Mutating a nanobody against a YciI family protein

A tryptophan juts from a helix of the target, a YciI family protein from Demequina, with hydrophobic and charged neighbors around it and a patch of beta strands nearby. The starting nanobody addresses this site mainly through its CDR3 loop. Every structure and change in binding described here comes from computer prediction, with nothing measured at the bench.

Target sequence: MPAFLIAAHHRGDNPFNLAVDKDPVWADLVALDTDLREAGALIFSRGLHGPDATVSMRIASDLTLAEAPGPLQDEEHWLSGMWLLECADMDEALAWGRRAARAHRCDVEVRPFQGPIPGLTEAAHRASGR

Starting nanobody: QVQLQESGGGLVQAGGSLRLSCKASGIIFSDFITTWYRQAPGKERELVALIDTSGRIATVDSVKGRFTISRDNVQNTVYLEMNNLKPEDTAVYYCNALQFHELLRYWGQGTQVTVSS

This is the structural model for those sequences.
């Protein structure tokens, strides 16, 4: 079963950040989690801290590192969390991606993994108790 | 085990000030969106203010300019500074901590704020 990343990205003006009341977001994400688990598609979901908690390391051609506070890319958009899915194909992953974007009120990227991930389904079933 | 412990409530005259504290154990507040809610007798619980994981804040219009939320990461404590208090601010105030991807949600026990006219 192929695996897909749904990467959540925030920006200062996305509907998630503009809405003060987060209870509707919570309810929609609980519903999404329920549906993902019923479909057997969810491997895990995790949130990440934002740019202020990020340190970047840039590698030079001589293999020296430059370390700096902040992300590698511009701070207007930042990776804020993820869902790791196992589902039939890219069309199914995109359908979940649309659900995730609406539920979280944030931008998402949907990206397939390179090749199969050995043992992933067994580990996910053991963690979910299925 | 996770505990959120509110303090700083009490009886105060209209126009007065209070500072509420919410101290956490078992979690680190900078990992969570922390929200102050309040509930007056016979009314629905309402959001007052929040601080997100990046330290960005939001307040509802009814308390804007009077209430300020802040976080002290060293003491693992979130505050609600309440100024120019009015009788309609009388309520039990609750601290809430929330993470969306992990679906974690924790509540404090509440602290009573009573504003006399």
């Amino acid at each position: 079963m192929p695996a897909f990343l749904i990467a959540a990205h925030h920006r200062g003006d996305n509907p998630f950040n503009l809405a003060v009341d987060k209870d509707p977001v919570w309810a929609d994400l609980v519903a999404l989690d329920t549906d993902l688990r019923e479909a057997g598609a969810l491997i895990f979901s995790r949130g990440l801290h934002g740019p202020d908690a990020t340190v970047s390391m840039r590698i030079a051609s001589d293999l020296t590192l430059a370390e700096a506070p902040g992300p590698l890319q511009d701070e207007e958009h930042w990776l804020s969390g993820m869902w790791l899915l196992e589902c039939a194909d890219m069309d199914e992953a995109l359908a979940w991606g649309r659900r995730a974007a609406r539920a979280h009120r944030c931008d998402v990227e949907v990206r397939p993994f390179q090749g199969p991930i050995p043992g992933l389904t067994e580990a996910a079933h053991r963690a979910s108790g299925r | 085990q996770v505990q959120l412990q509110e303090s700083g409530g009490g009886l105060v005259q209209a126009g007065g000030s209070l500072r509420l504290s919410c101290k956490a154990s078992g979690i680190i507040f900078s990992d969570f969106i922390t929200t102050w809610y309040r509930q007056a007798p016979g009314k629905e619980r309402e959001l007052v203010a929040l601080i997100d994981t990046s330290g960005r804040i939001a307040t509802v219009d009814s308390v804007k300019g009077r209430f300020t939320i802040s976080r002290d990461n060293v003491q693992n404590t979130v505050y609600l500074e309440m100024n120019n208090l009015k009788p309609e601010d009388t309520a039990v105030y609750y601290c809430n901590a929330l993470q969306f991807h992990e679906l974690l949600r924790y509540w404090g026990q509440g602290t009573q704020v009573t504003v006399s006219s």

Numbering runs sequentially along each chain, not by an antibody scheme. Mutated residues always belong to the nanobody, and the residues they contact belong to the target.

Step 1. The mutation is isoleucine in place of Leu103, a CDR3 residue resting against the target's helical Trp26, Leu29, Val30 and Asp33. In the model, it appears to enhance binding. Isoleucine meets the same residues, so the contacts do not explain the gain, though its shape may fit the helix better. This design becomes the running best.

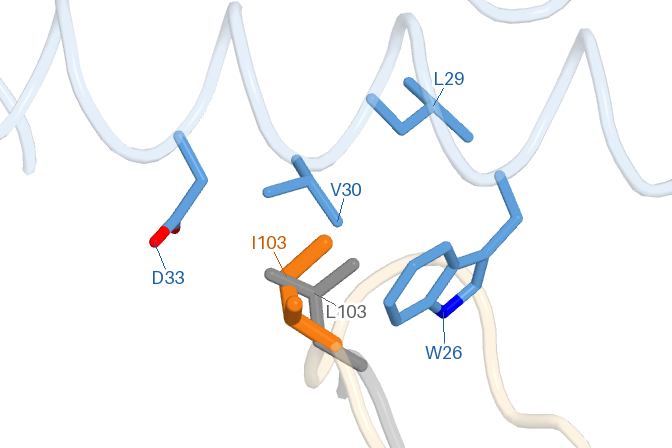
Isoleucine in place of Leu103 beside Trp26, Leu29, Val30 and Asp33, with the old side chain gray, the new one orange and target residues blue. In every panel, a dashed line is a polar contact in that particular model; some don't hold up in repeat predictions, and the text doesn't count them.

Step 2. Glutamine goes in place of His101 and aspartate in place of Glu102, both in CDR3. His101 nestles against the target's strands at Ser45 to Gly47 and Gly81 to Trp83, hydrogen-bonding to Ser45, His104 and the Met82 backbone, while Glu102 leans on Arg46. With these mutations, the binder is predicted to fall far short of the running best. No reliable pose emerges. Losing the ring may empty the strand pocket, but the shorter acid could also contribute.

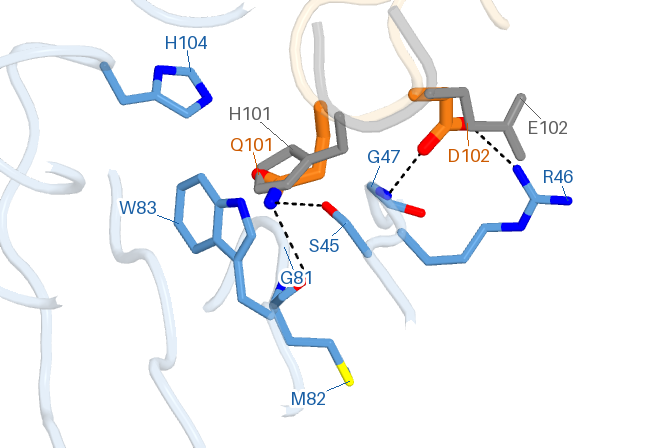
Glutamine in place of His101 and aspartate in place of Glu102, near target Ser45, Arg46, Trp83 and His104.

Step 3. Glutamine in place of His101, in the strand pocket, now comes with leucine in place of Ile103, on the Trp26 helix. The predicted call is greatly reduced binding. The model cannot settle on a pose. Since the starting design docks with leucine, glutamine is a suspect, although neither mutation is isolated here.

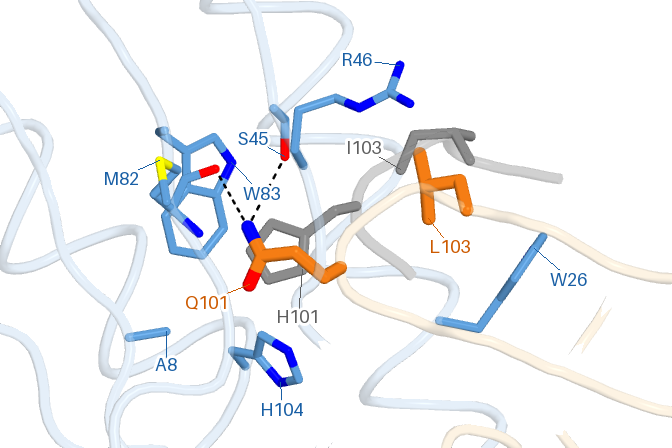
Glutamine in place of His101 and leucine in place of Ile103, near target Trp26, Ser45, Trp83 and His104.

Step 4. This step puts leucine in place of Asp31, a CDR1 residue hydrogen-bonded to the target's His49, and tyrosine in place of Gln99, a CDR3 residue that grazes Trp26. In silico, affinity drops far below that of the running best. The variant's placement is uncertain. Leucine's side chain cannot hydrogen-bond and tyrosine may crowd the loop, so either could be responsible.

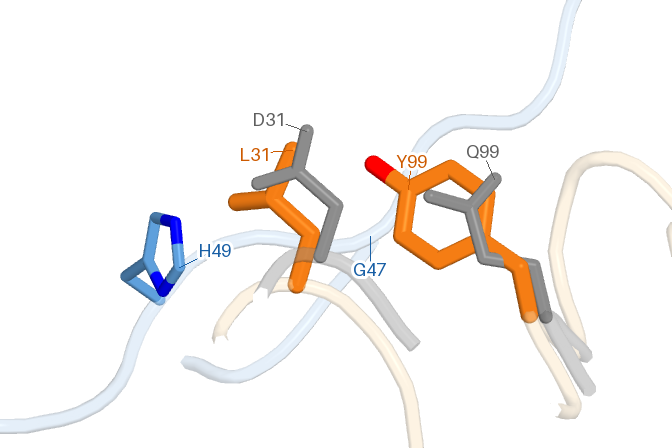
Leucine in place of Asp31 and tyrosine in place of Gln99, with target Gly47 and His49.

Step 5. The mutations are glutamate in place of Ser30, which brushes the target's His49 from CDR1, and threonine in place of Ile103, which covers Trp26, Leu29, Val30 and Asp33. As modeled, they appear to impair binding severely. There is no dependable complex to inspect. Smaller, polar threonine plausibly suits this largely hydrophobic patch poorly, though the added charge may matter too.

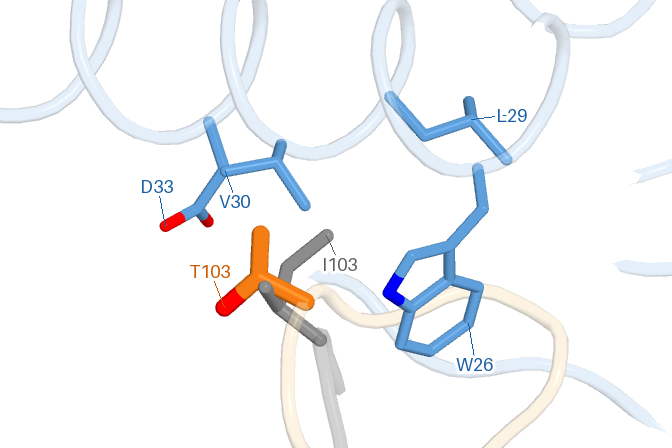
Threonine in place of Ile103, beside target Trp26, Leu29, Val30 and Asp33.

Step 6. Asparagine goes in place of Ser54, a CDR2 residue just reaching the target's Gly50 and Asp52, and alanine in place of Arg105, a CDR3 residue that forms a salt bridge with Asp23 and lies against Trp26. With both present, the binder is expected to underperform the running best badly. It finds no convincing pose. Alanine offers neither arginine's charge nor its reach, the likelier cause in this pair.

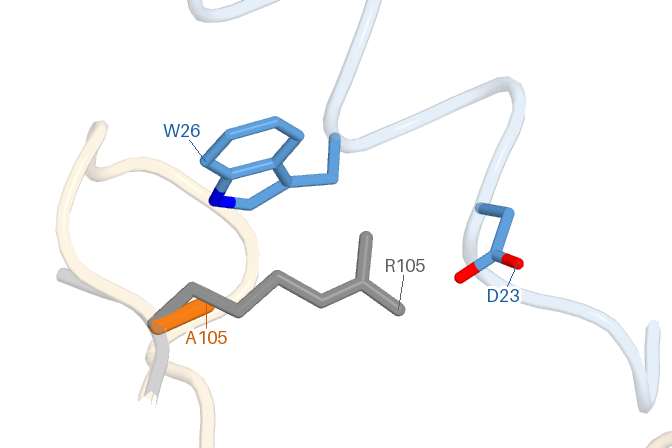
Alanine in place of Arg105, laid onto the earlier design's pose, with target Asp23 and Trp26.

Step 7. Next come isoleucine in place of Leu50, which touches the target's Val20 and Lys22 from CDR2, and leucine in place of Phe100, which sits among Phe16, Lys22, Val25, Trp26 and Leu29 from CDR3. The prediction is enhanced binding. Ile50 retains only Lys22, Leu100 keeps all but Lys22, and the nanobody's Arg56 leaves the target's Trp78. These losses do not explain the gain, but the hydrophobic hollow evidently needs no aromatic ring. Both mutations carry forward.

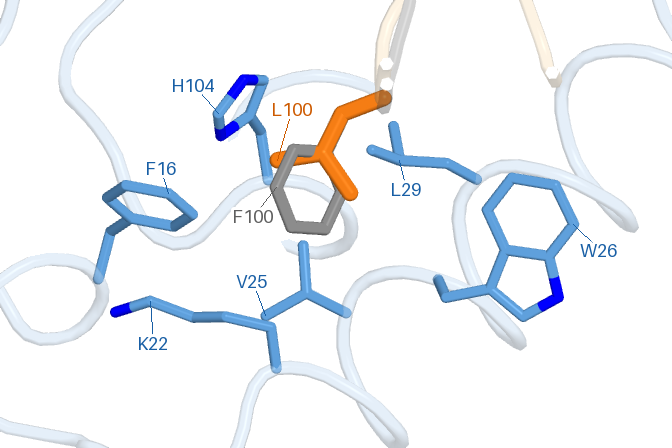
Leucine in place of Phe100, among target Phe16, Lys22, Val25, Trp26, Leu29 and His104.

Step 8. Valine goes in place of Leu98, a CDR3 residue against the target's Trp26, and glycine in place of Ile103, on the same helix. Computed affinity declines steeply relative to the running best. No pose is trustworthy. Both mutations strip hydrophobic bulk from around the tryptophan, and glycine may also loosen the loop.

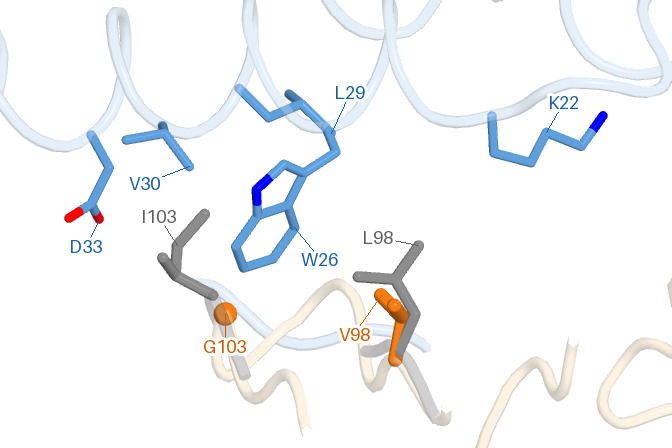
Valine in place of Leu98 and glycine in place of Ile103, laid onto the earlier design's pose, near target Trp26, Leu29 and Val30.

Step 9. The mutation is phenylalanine in place of His101, the hydrogen-bonding ring in the strand pocket. In the model, it appears to leave binding about unchanged. Phenylalanine gives up the side-chain hydrogen bonds, but its backbone bonds to the target's Ser45 and its ring fills much the same space, also reaching Ala8 and Ser80. Packing by a flat ring may compensate for the lost bonds. The running best keeps histidine.

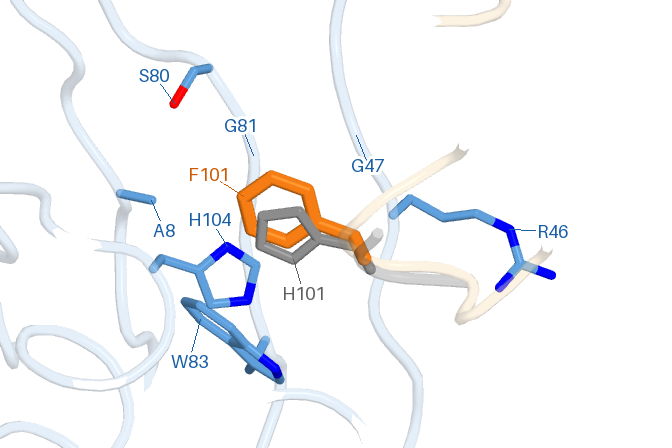
Phenylalanine in place of His101, among target Ala8, Arg46, Gly47, Trp83 and His104.

Step 10. Isoleucine goes in place of Leu100, which contacts the target's Phe16, Val25, Trp26 and Leu29. With it, the binder is predicted to underperform the running best. Isoleucine picks up the target's His104 but loses Val25 and Trp26, and the nanobody's His101 loses its bond to the Met82 backbone. Branching next to the backbone, which both leucine and phenylalanine lack, probably shifts the loop.

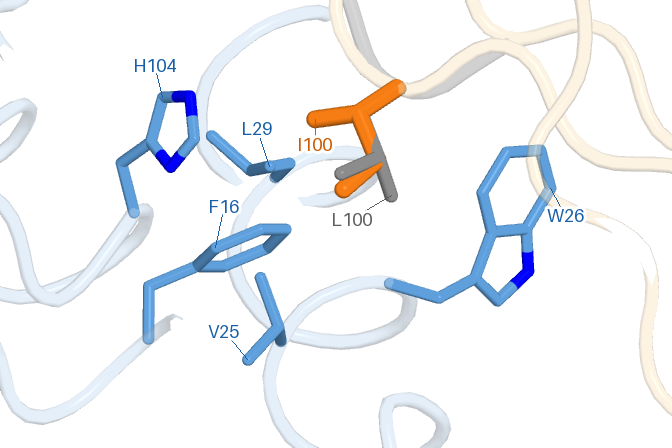
Isoleucine in place of Leu100, with target Phe16, Val25, Trp26, Leu29 and His104.

Step 11. This step tries leucine in place of Ile103 alone, against the target's Trp26, Leu29, Val30 and Asp33. The predicted call is much weaker binding. Leucine keeps the other contacts but loses Trp26. Because it does reach Trp26 in the starting design, the mutations from step 7 may have made this position less forgiving.

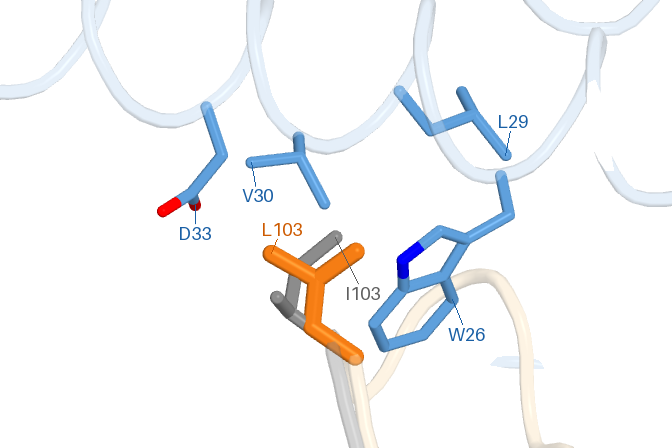
Leucine in place of Ile103, beside target Trp26, Leu29, Val30 and Asp33.

Step 12. The mutation is threonine in place of His101, whose ring lies between the target's strands and its His104. In silico, affinity falls well below that of the running best. The complex is not confidently modeled. Threonine can hydrogen-bond, but is probably too short to fill the space that histidine and phenylalanine occupy.

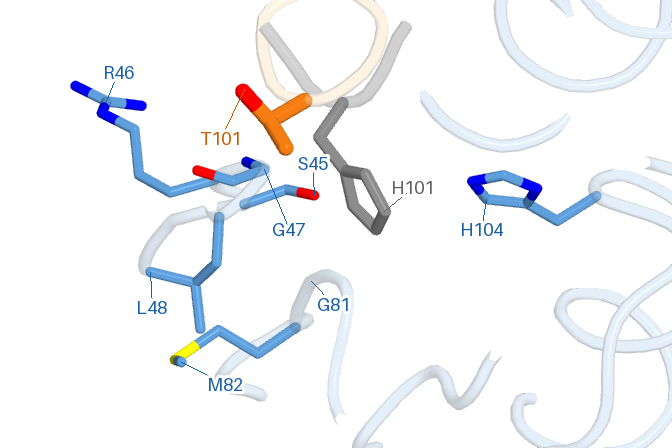
Threonine in place of His101, laid onto the earlier design's pose, near target Ser45, Arg46, Met82 and His104.

Step 13. Tryptophan goes in place of Ile50, which touches the target's Lys22, and asparagine in place of Arg105, the partner of Asp23 and Trp26. As modeled, the pair appears to impair binding heavily. No credible pose results. Tryptophan may be too bulky, and neutral asparagine cannot form the salt bridge.

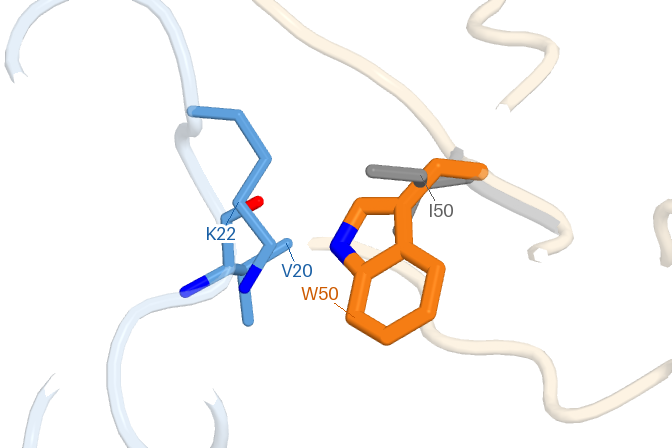
Tryptophan in place of Ile50, laid onto the earlier design's pose, with target Val20 and Lys22.

Step 14. Here glycine goes in place of Glu102, which rests on the target's Arg46 and hydrogen-bonds to the Gly47 backbone, and histidine in place of the nanobody's Leu104, which skims Trp26. The resulting binder is predicted to trail the running best by a wide margin. Its docking is unresolved. Glycine may deprive CDR3 of a brace against the strand, though histidine's share is unknown.

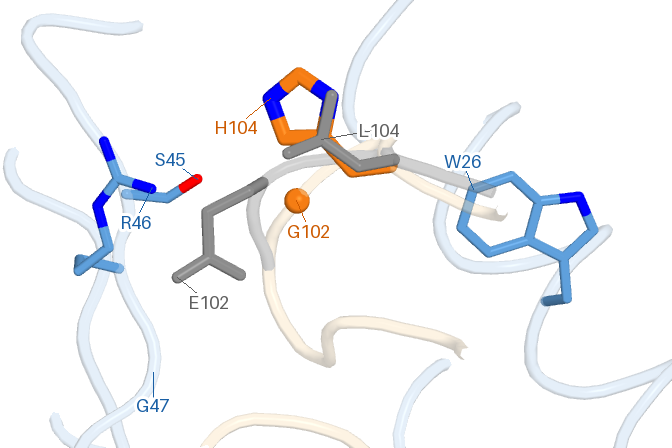
Glycine in place of Glu102 and histidine in place of Leu104, with target Trp26, Ser45, Arg46 and Gly47.

Step 15. The mutations are glutamate in place of the nanobody's Asp52, a CDR2 residue with no lasting target contact, and methionine in place of Leu98, which touches Trp26. The prediction is greatly enhanced binding. Glu52 forms a salt bridge with the target's Lys22, Met98 spans Lys22 and Trp26, and the nanobody's Arg56 now lies against Asn17 and hydrogen-bonds to its backbone. Longer side chains seem to bring the lysine within reach, although the credit cannot be divided. Both join the running best.

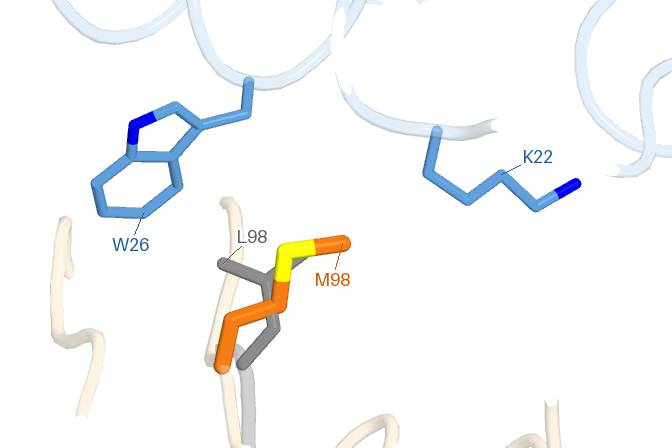
Methionine in place of Leu98, with target Lys22 and Trp26.

Step 16. Alanine goes in place of Arg105 by itself, at the contact with the target's Asp23 and Trp26. Computed affinity declines sharply relative to the running best. The model yields no reliable pose. With this mutation isolated, the salt bridge, the packing on tryptophan or both look important, consistent with steps 6 and 13.

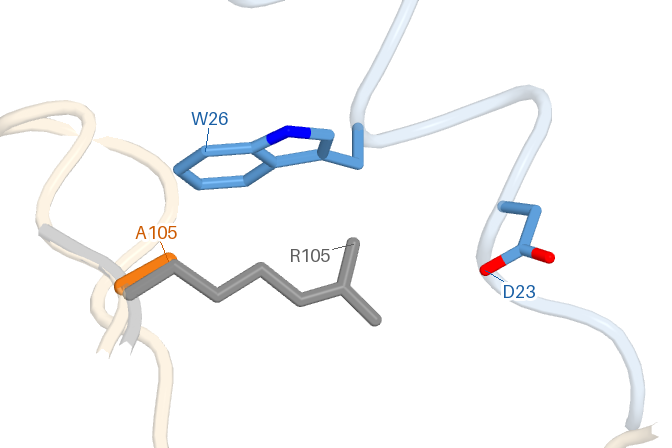
Alanine in place of Arg105, with target Asp23 and Trp26.

Step 17. Glutamate goes in place of His101, in the strand pocket, and proline in place of Glu102, beside the target's Arg46 and Gly47. In the model, they appear to weaken binding greatly. Glu101 hydrogen-bonds to the target's His104 and, backbone to backbone, to Gly47, but loses Gly81 and Met82. Pro102 touches Arg46 without bonding to Gly47. The nanobody's Arg56 loses its bond to the Asn17 backbone, and Met98 leaves Lys22. Burying a charge, or stiffening the loop, may unseat the binder.

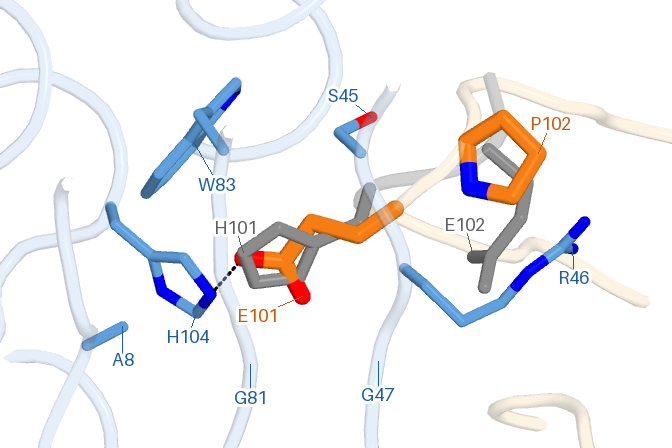
Glutamate in place of His101 and proline in place of Glu102, near target Ser45, Arg46, Gly47, Trp83 and His104.

The best design overall comes from step 15 and carries Ile50, Glu52, Met98, Leu100 and Ile103. Its interface is confidently modeled, and it is predicted to bind far better than the start.

Final nanobody: QVQLQESGGGLVQAGGSLRLSCKASGIIFSDFITTWYRQAPGKERELVAIIETSGRIATVDSVKGRFTISRDNVQNTVYLEMNNLKPEDTAVYYCNAMQLHEILRYWGQGTQVTVSS

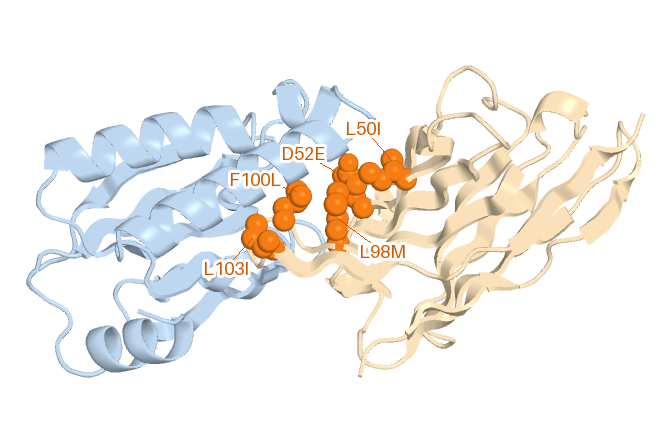
The final complex, with the target pale blue, the nanobody pale orange and side chains that differ from the start as orange spheres.

The predictions favor a CDR3 that surrounds the target's Trp26 with hydrophobic side chains while placing a ring against the strands. On the nanobody, that means leucine at 100, isoleucine at 103 and histidine or phenylalanine at 101, with arginine at 105 to meet the target's Asp23. They also favor glutamate at 52 together with methionine at 98, both reaching the target's Lys22. Supporting hydrogen bonds run from the nanobody's Asp31, Tyr37, Arg56 and Glu102 to the target's His49, Asp23, Asn17 and Gly47, respectively.

The models argue against giving up the ring at 101, removing Arg105, or treating leucine and isoleucine as interchangeable at 100 and 103. Small residues at 103 and replacements for Glu102 also look risky, though these are tested only alongside other mutations.